# Side-chain preferences of a nanobody against an XRE family regulator

The site on this XRE family transcriptional regulator from Thermoanaerobacter mixes hydrophobic side chains with acidic ones on a mostly helical surface. A binder has to cover the nonpolar patches without stranding the neighbouring carboxylates away from water or a polar partner. All structures and binding effects here are computed, and would need confirming by experiment.

Target sequence: MDGFYSDLEAFGEELKNIRKSLGLSQSDVTEQVFISRDTLRKFENGKVIPKQETLDLLSHLYECKSIASSSHSQTRGTVPFI

Starting nanobody sequence: QVQLVESGGGLVQPGGSLRLSCAASGISFRIYIAGWYRQAPGKQRELVARSLSERLTKYADSVKGRFTISRDNDKSTVYLQMNSLKPEDTAVYYCNIFYYDEDVNSIRESWGQGTQVTVSS

Here is the predicted structure of the unmutated complex.
């Protein structure tokens, strides 16, 4: 767990999990952030270190999508009404 | 190499609030992903809150609406505001960061030593 590439793989997985939690495909991301889908795949698989500028662009996109999708707690159970 | 120090834990009654802090010391650096995890006795460590940036956050379902993760990049500090605390929130809370390490030109992960939160009447 202590190698730097192990940390890179863990980071990539967190990045992938964030994208998936927003319901975004890799294509959805690459349409807004001008990188190839292959490049995004490599970021998420820990194969390449994203440049800081690219991470900032991804973070911005994910923030915008998160605000639009509402981050309030969600209940799926039966409740009388709102 | 980054050292993380958590603080702000303690004993609180149900319904109370605590604010945890996690200060990164050593050198100034960029935090990309920050998180708070907790581990109750006899349980596995679980994610409580995660932040990719100051505004992009995700929470465990059990804490949504009650806990808020935030950060102050100028101070390299991560916070967890915990409101409406319940006995089920009793655990050791750990902060975790992913940051850029220029010495190895890569993202690195670091964990704090933990701070105890106890919610009991």
């Amino acid at each position: 767990m202590d190698g730097f590439y192990s940390d890179l793989e863990a980071f990539g997985e967190e990045l992938k999990n964030i994208r998936k939690s927003l319901g975004l495909s890799q294509s959805d991301v690459t349409e807004q952030v001008f990188i190839s889908r292959d490049t995004l795949r490599k970021f998420e698989n820990g194969k390449v270190i994203p440049k800081q500028e690219t991470l900032d662009l991804l973070s911005h996109l994910y923030e915008c999508k998160s605000i639009a999708s509402s981050s309030h707690s969600q209940t799926r159970g039966t409740v009388p009404f709102i | 190499q980054v050292q993380l120090v958590e603080s702000g834990g303690g004993l609180v009654q149900p319904g109370g609030s605590l604010r945890l802090s996690c200060a990164a010391s050593g050198i100034s650096f960029r935090i990309y992903i920050a998180g708070w995890y907790r581990q109750a006795p006899g349980k596995q460590r679980e994610l409580v809150a995660r932040s990719l940036s100051e505004r992009l956050t995700k929470y465990a379902d059990s804490v949504k609406g009650r806990f808020t993760i935030s950060r102050d990049n100028d101070k390299s500090t991560v916070y967890l505001q915990m409101n409406s605390l319940k006995p089920e929130d009793t655990a050791v809370y750990y902060c975790n960061i992913f940051y850029y390490d220029e010495d190895v030109n890569s993202i690195r992960e670091s964990w704090g030593q933990g701070t105890q939160v106890t919610v009991s009447s």

Numbering runs sequentially along each chain, without an antibody scheme. Substitutions always refer to the binder and are made on the template, the best design so far.

In the starting model, binder Y32, I33, F98 and I107 gather around target F11, while binder L52 lies against target I18, S59 and Y62. Binder R30, R50, R55 and R108 form salt bridges with target D56, E14, E63 and D7, respectively.

## 1. Y32R/L52E/L56F/K58N

In this binder, Y32R/L52E/L56F/K58N is predicted to reduce binding sharply. No reliable pose emerges, so the new contacts are unknown. In the template, Y32 of CDR1 covers target F11 and L55, L52 and L56 of CDR2 meet target Y62, and K58 has no lasting contact. Placing charges at the packing positions 32 and 52 is a plausible cause.

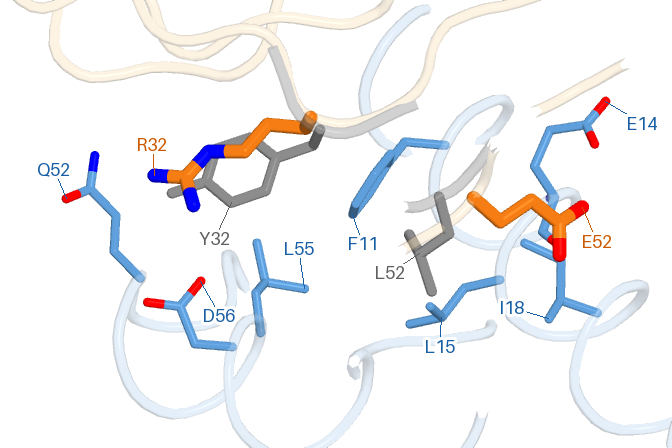
Y32R and L52E laid onto the template's pose near target F11, I18 and L55, with old side chains gray, new ones orange and target residues blue. In every panel, a dashed line is a polar contact in that particular model; the discussion ignores those that don't recur across predictions.

## 2. R50H/K58D/S106L/E109N

Once the R50H/K58D/S106L/E109N variant is adopted, the binder is expected to hold the target more loosely. The substitutions remove the R50 salt bridge to target E14 and alter CDR3, where S106 touches target F4 and I49 and E109 meets target D7. The new complex cannot be modelled with confidence, and no single cause can be assigned.

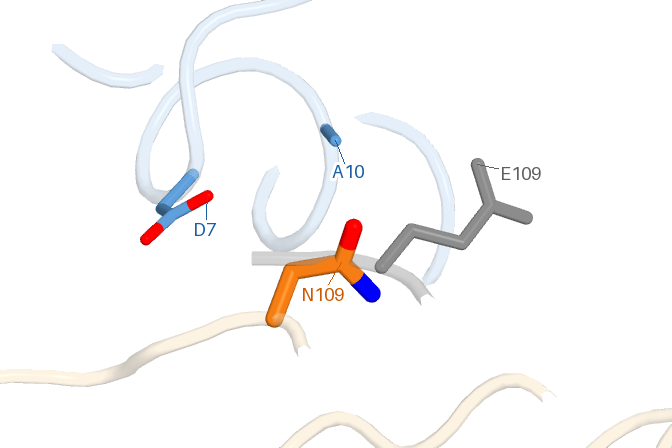
E109N beside target D7 and A10.

## 3. I33F/L56A

Once I33F/L56A is made, the predicted interaction stays about as in the template, which is retained. The larger F33 keeps the CDR1 contacts with target F11 and E14 and extends to L15 and I18. Binder A56 only grazes target Y62, against which leucine packs, so a gain and a loss may cancel.

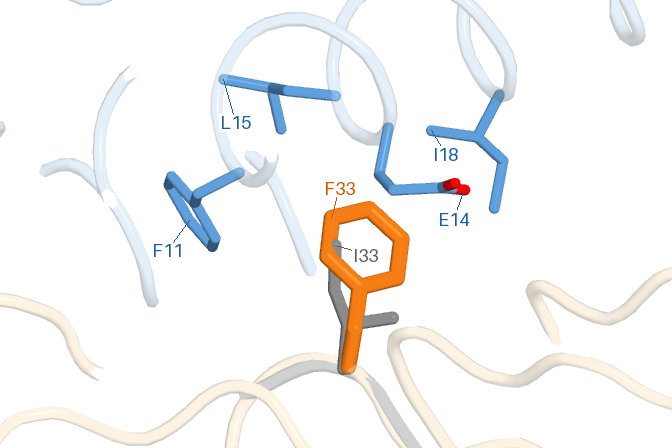
I33F with target F11, E14, L15 and I18.

## 4. Y32L/L52Y/R55K/E109T

In this binder, Y32L/L52Y/R55K/E109T boosts predicted binding, and the design becomes the template. The pose shifts, with binder L32 still covering target F11 and L55. Binder Y52 keeps target I18, gives up S59 and Y62, and hydrogen-bonds to E14. Binder K55 rests on target E63 without the former salt bridge.

Binder T109 preserves the backbone hydrogen bond to target D7 while removing a negative charge next to it. Relief of that repulsion may help, although no substitution is isolated.

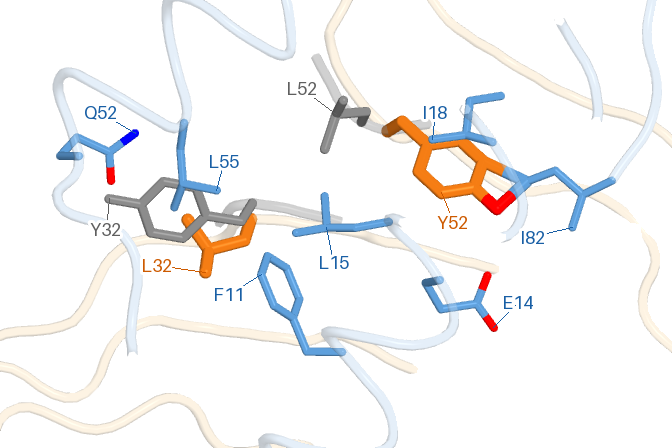
Y32L and L52Y with target F11, E14, I18 and L55.

## 5. S28T/R50H

With the S28T/R50H variant adopted, the binder is predicted to bind more tightly, and both substitutions are carried forward. Position 28 in CDR1 makes no lasting contact as either residue. Binder H50 only brushes target E14, losing the arginine's salt bridge, and the Y52 hydrogen bond to E14 also disappears. Binder R108 gains packing on target D7, but the contacts do not readily explain the improvement.

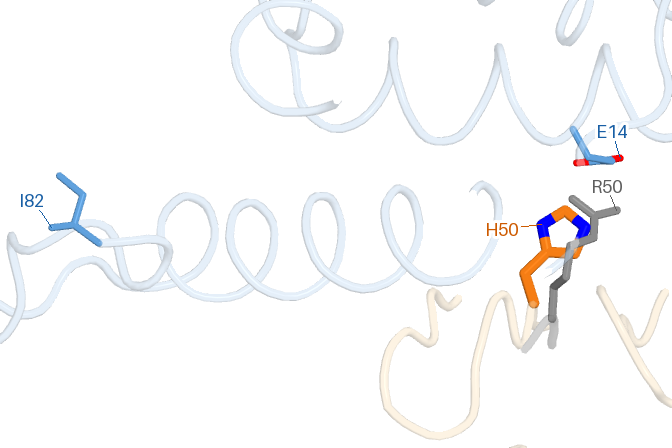
R50H beside target E14.

## 6. R30T/I33E/S53N/K55P

Once R30T/I33E/S53N/K55P is made, the predicted interaction is severely undermined, with no dependable pose. In the template, binder R30 hydrogen-bonds to target Q52, I33 packs against target F11, and S53 and K55 engage target E63. A carboxylate beside F11 is probably costly, and proline may distort CDR2, but these effects cannot be separated.

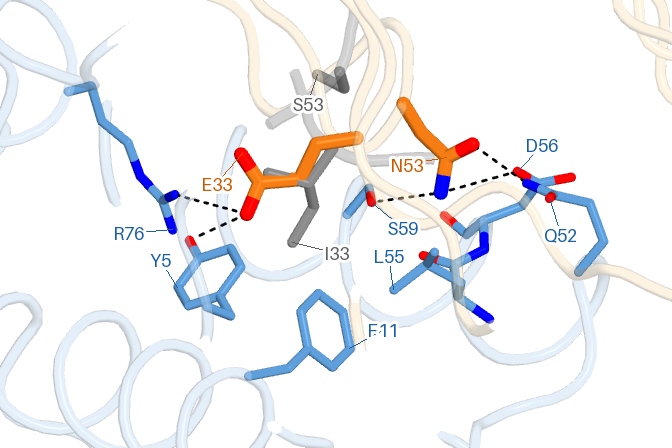
I33E and S53N with target F11, L55, D56 and S59.

## 7. I33R/Y52F/S53F/T109N

In this binder, I33R/Y52F/S53F/T109N lowers predicted binding. In a shifted pose, binder R33 trades packing on target F11 for a salt bridge with E14. Binder F52 spreads across target F11, E14, L15 and I18, while F53 exchanges the hydrogen bond to target E63 for contact with L15 and S59.

Binder N109 keeps the backbone bond to target D7, but R108 loses its salt bridge there. The added nonpolar contact apparently fails to offset these losses.

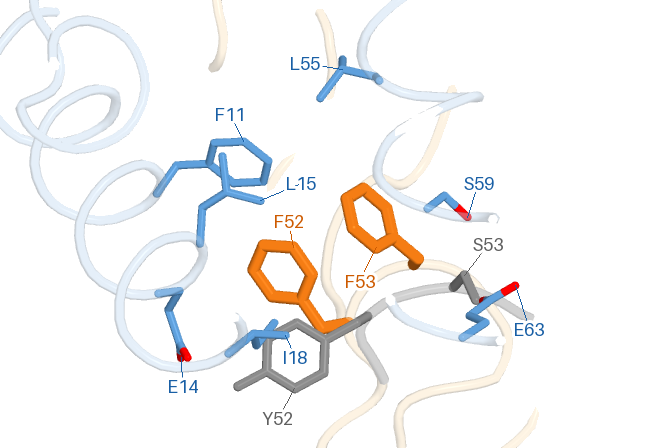
Y52F and S53F with target F11, L15, I18, S59 and E63.

## 8. K58N/T109V

Once the K58N/T109V variant is adopted, the binder is expected to bind more tightly, making this the new template. Binder N58 drops the lysine's marginal contact with target S21. Binder V109, similar in shape to threonine, keeps both the packing and the backbone bond at target D7, so the hydroxyl appears dispensable. The pose shifts and binder L32 regains target L55, which may contribute.

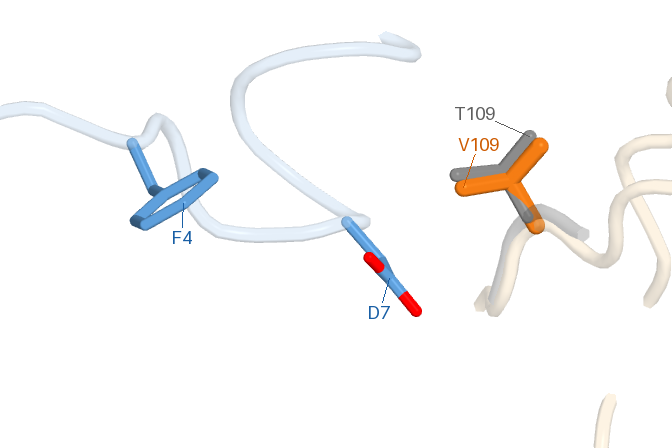
T109V with target F4 and D7.

## 9. H50P/Y100N

Once H50P/Y100N is made, the modelled interaction is greatly weakened. In the template, Y100 of CDR3 hydrogen-bonds to the target backbone at P50 and Q52 and packs against Q52 and L55. Neither new residue holds a contact, the pose moves, and binder R30 loses its bonds to target Q52 and D56. Asparagine may be too short, though proline could also disturb the strand leading into CDR2.

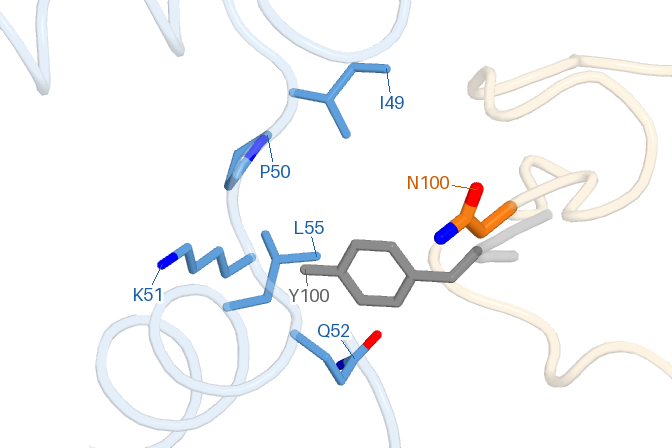
Y100N beside target P50, Q52 and L55.

## 10. S53T/Y100G

In this binder, S53T/Y100G is predicted to reduce binding. Binder T53 retains the hydrogen bond to target E63 and adds packing on S59 and E63. Binder G100 loses all of the tyrosine's contacts, and L32 comes away from target L55. The missing side chain at position 100 is the likelier cause.

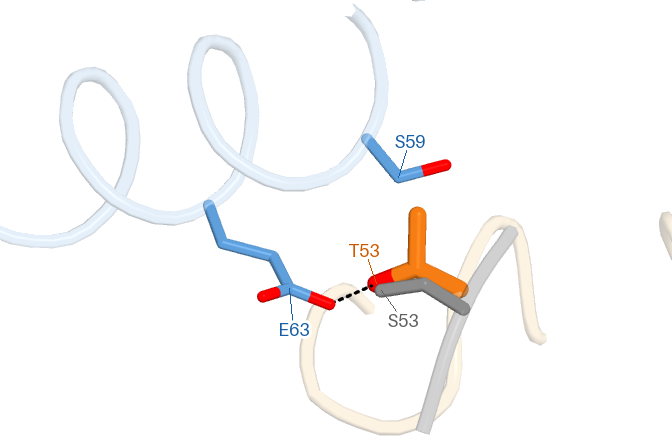
S53T with target S59 and E63.

## 11. Y100R

With Y100R adopted, the binder is predicted to bind the target more tightly, and this design becomes the template. Binder R100 keeps the hydrogen bond to the target P50 backbone and both packs on and hydrogen-bonds to Q52. Its contact with target L55 lapses, as does the bond from binder R30 to Q52. A long, flexible hydrogen-bond donor seems to suit this polar junction of loop and helix better than an aromatic ring.

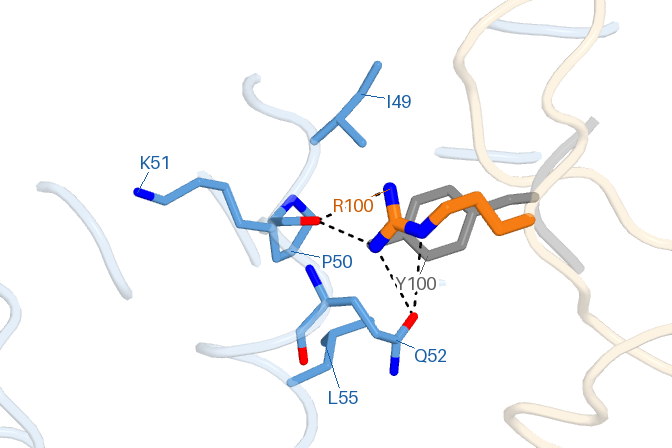
Y100R beside target P50, Q52 and L55.

## 12. L32I/Y52K

Once L32I/Y52K is made, the predicted interaction is badly undermined, and no trustworthy pose is found. In the template, binder L32 packs against target F11 and Y52 against target I18. As with L52E, a charge at position 52 may suit this nonpolar neighbour poorly, although the altered branching at position 32 could also matter.

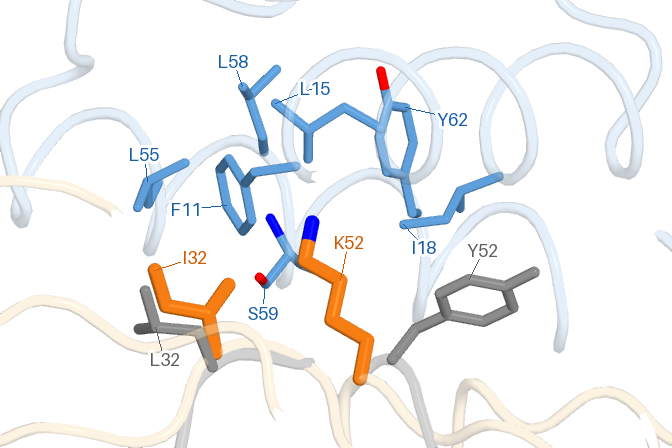
Y52K and L32I laid onto the template's pose near target F11, I18 and L55.

## 13. K55R/V109L

In this binder, K55R/V109L leaves predicted binding essentially unaltered and is not carried forward. Binder R55 lies against target E63 as lysine does, and L109 reproduces the valine's contacts with target D7. Both swaps are conservative and appear tolerated, even though binder H50 loses the hydrogen bond it makes to target E14 in the template.

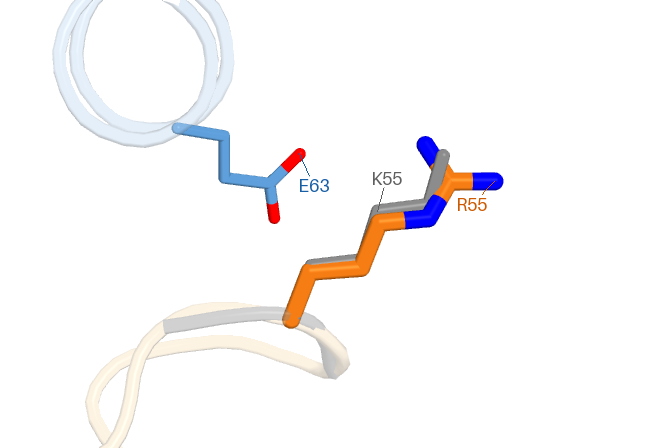
K55R beside target E63.

## 14. H50R/Y52I

Once the H50R/Y52I variant is adopted, the binder is expected to bind more loosely. Binder R50 replaces the hydrogen bond to target E14 with a salt bridge and also reaches I18. Binder I52 still touches target I18, and I33 gains target E14. These contacts offer no clear reason for the decline.

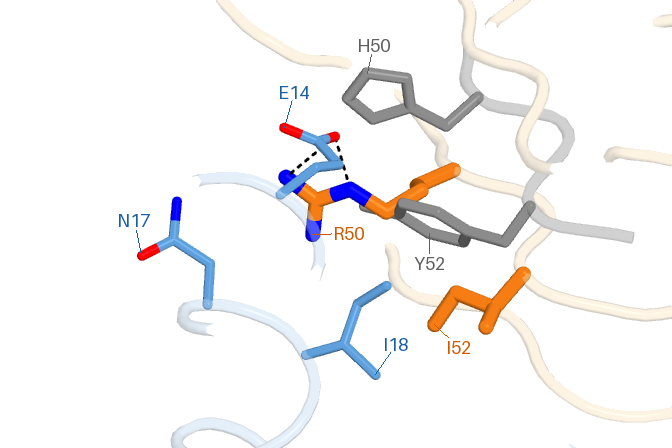
H50R and Y52I with target E14, N17 and I18.

## 15. H50R

Once H50R is made alone, the predicted interaction is preserved roughly as in the template, which stays in place. The salt bridge to target E14 forms again, with no evident advantage over histidine's hydrogen bond. This points to Y52I as the liability in design 14, perhaps because isoleucine fills the space beside target I18 less well than tyrosine.

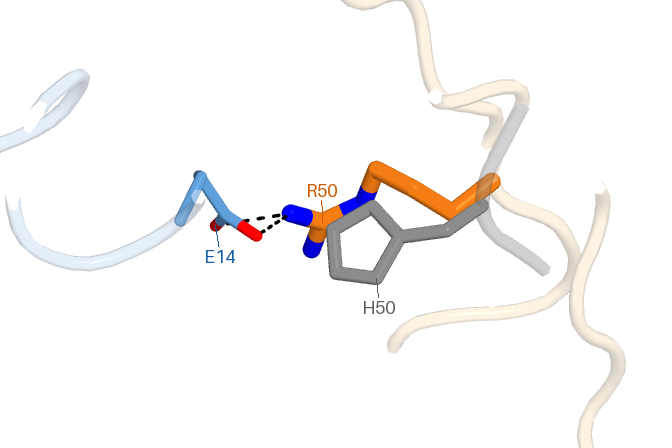
H50R beside target E14.

## 16. V109H

In this binder, V109H reduces predicted binding. Binder H109 retains the packing and backbone hydrogen bond at target D7, and I33 gains contact with target E14, so no lost contact accounts for the result. The polar ring may fit here less comfortably than valine or leucine.

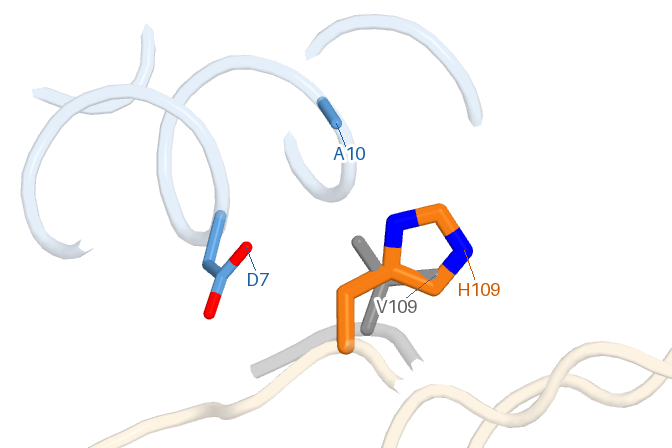
V109H with target D7 and A10.

## 17. R100T

With R100T adopted, the binder is predicted to bind far more loosely. Binder T100 loses the hydrogen bonds to target P50 and Q52 and only skims the latter. The pose shifts, and a new bond from framework Y37 to target E14 does not compensate. Together with the asparagine and glycine variants, this suggests that position 100 needs length to reach the target.

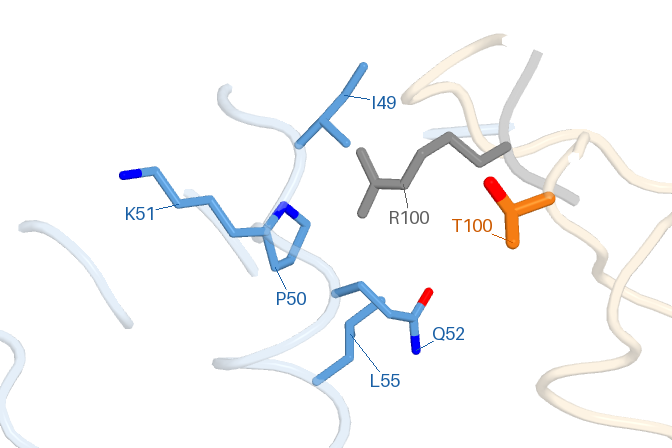
R100T beside target P50 and Q52.

## What the target asks of a binder

Design 11 is the best overall, with a confidently modelled interface and much stronger predicted binding than the start. It carries S28T/Y32L/R50H/L52Y/R55K/K58N/Y100R/E109V.

Final sequence: QVQLVESGGGLVQPGGSLRLSCAASGITFRILIAGWYRQAPGKQRELVAHSYSEKLTNYADSVKGRFTISRDNDKSTVYLQMNSLKPEDTAVYYCNIFYRDEDVNSIRVSWGQGTQVTVSS

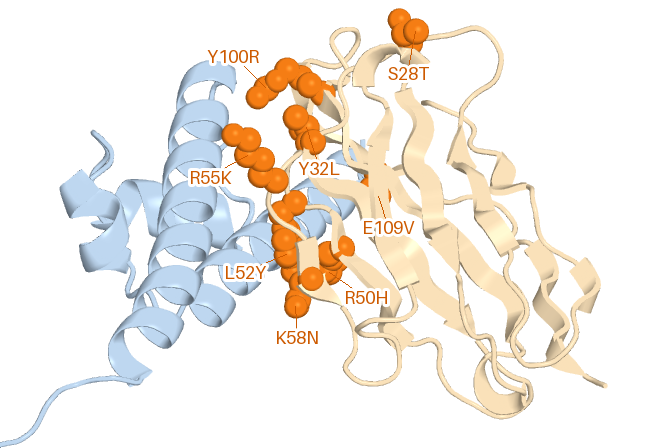
The final complex, with the target pale blue, the binder pale orange and side chains that differ from the start as orange spheres.

The predictions favor a nonpolar core around target F11, supplied by binder L32, I33, F98 and I107, with Y52 against target I18 and L56 against target Y62. They also favor a long hydrogen-bond donor at binder position 100 for target P50 and Q52, with arginine ahead of tyrosine.

Around that core, binder R30 and R108 pair with target D56 and D7, and the S53 hydroxyl bonds to target E63. Histidine or arginine at binder position 50 serves target E14 about equally. At binder position 109, whose backbone bonds to target D7, valine or leucine is preferred.

The clearest things to avoid are a short side chain at binder position 100 and histidine at 109, followed by isoleucine at 52. Charges at 32, 33 or 52 and prolines at 50 or 55 also appear unfavorable, though they occur only alongside other substitutions.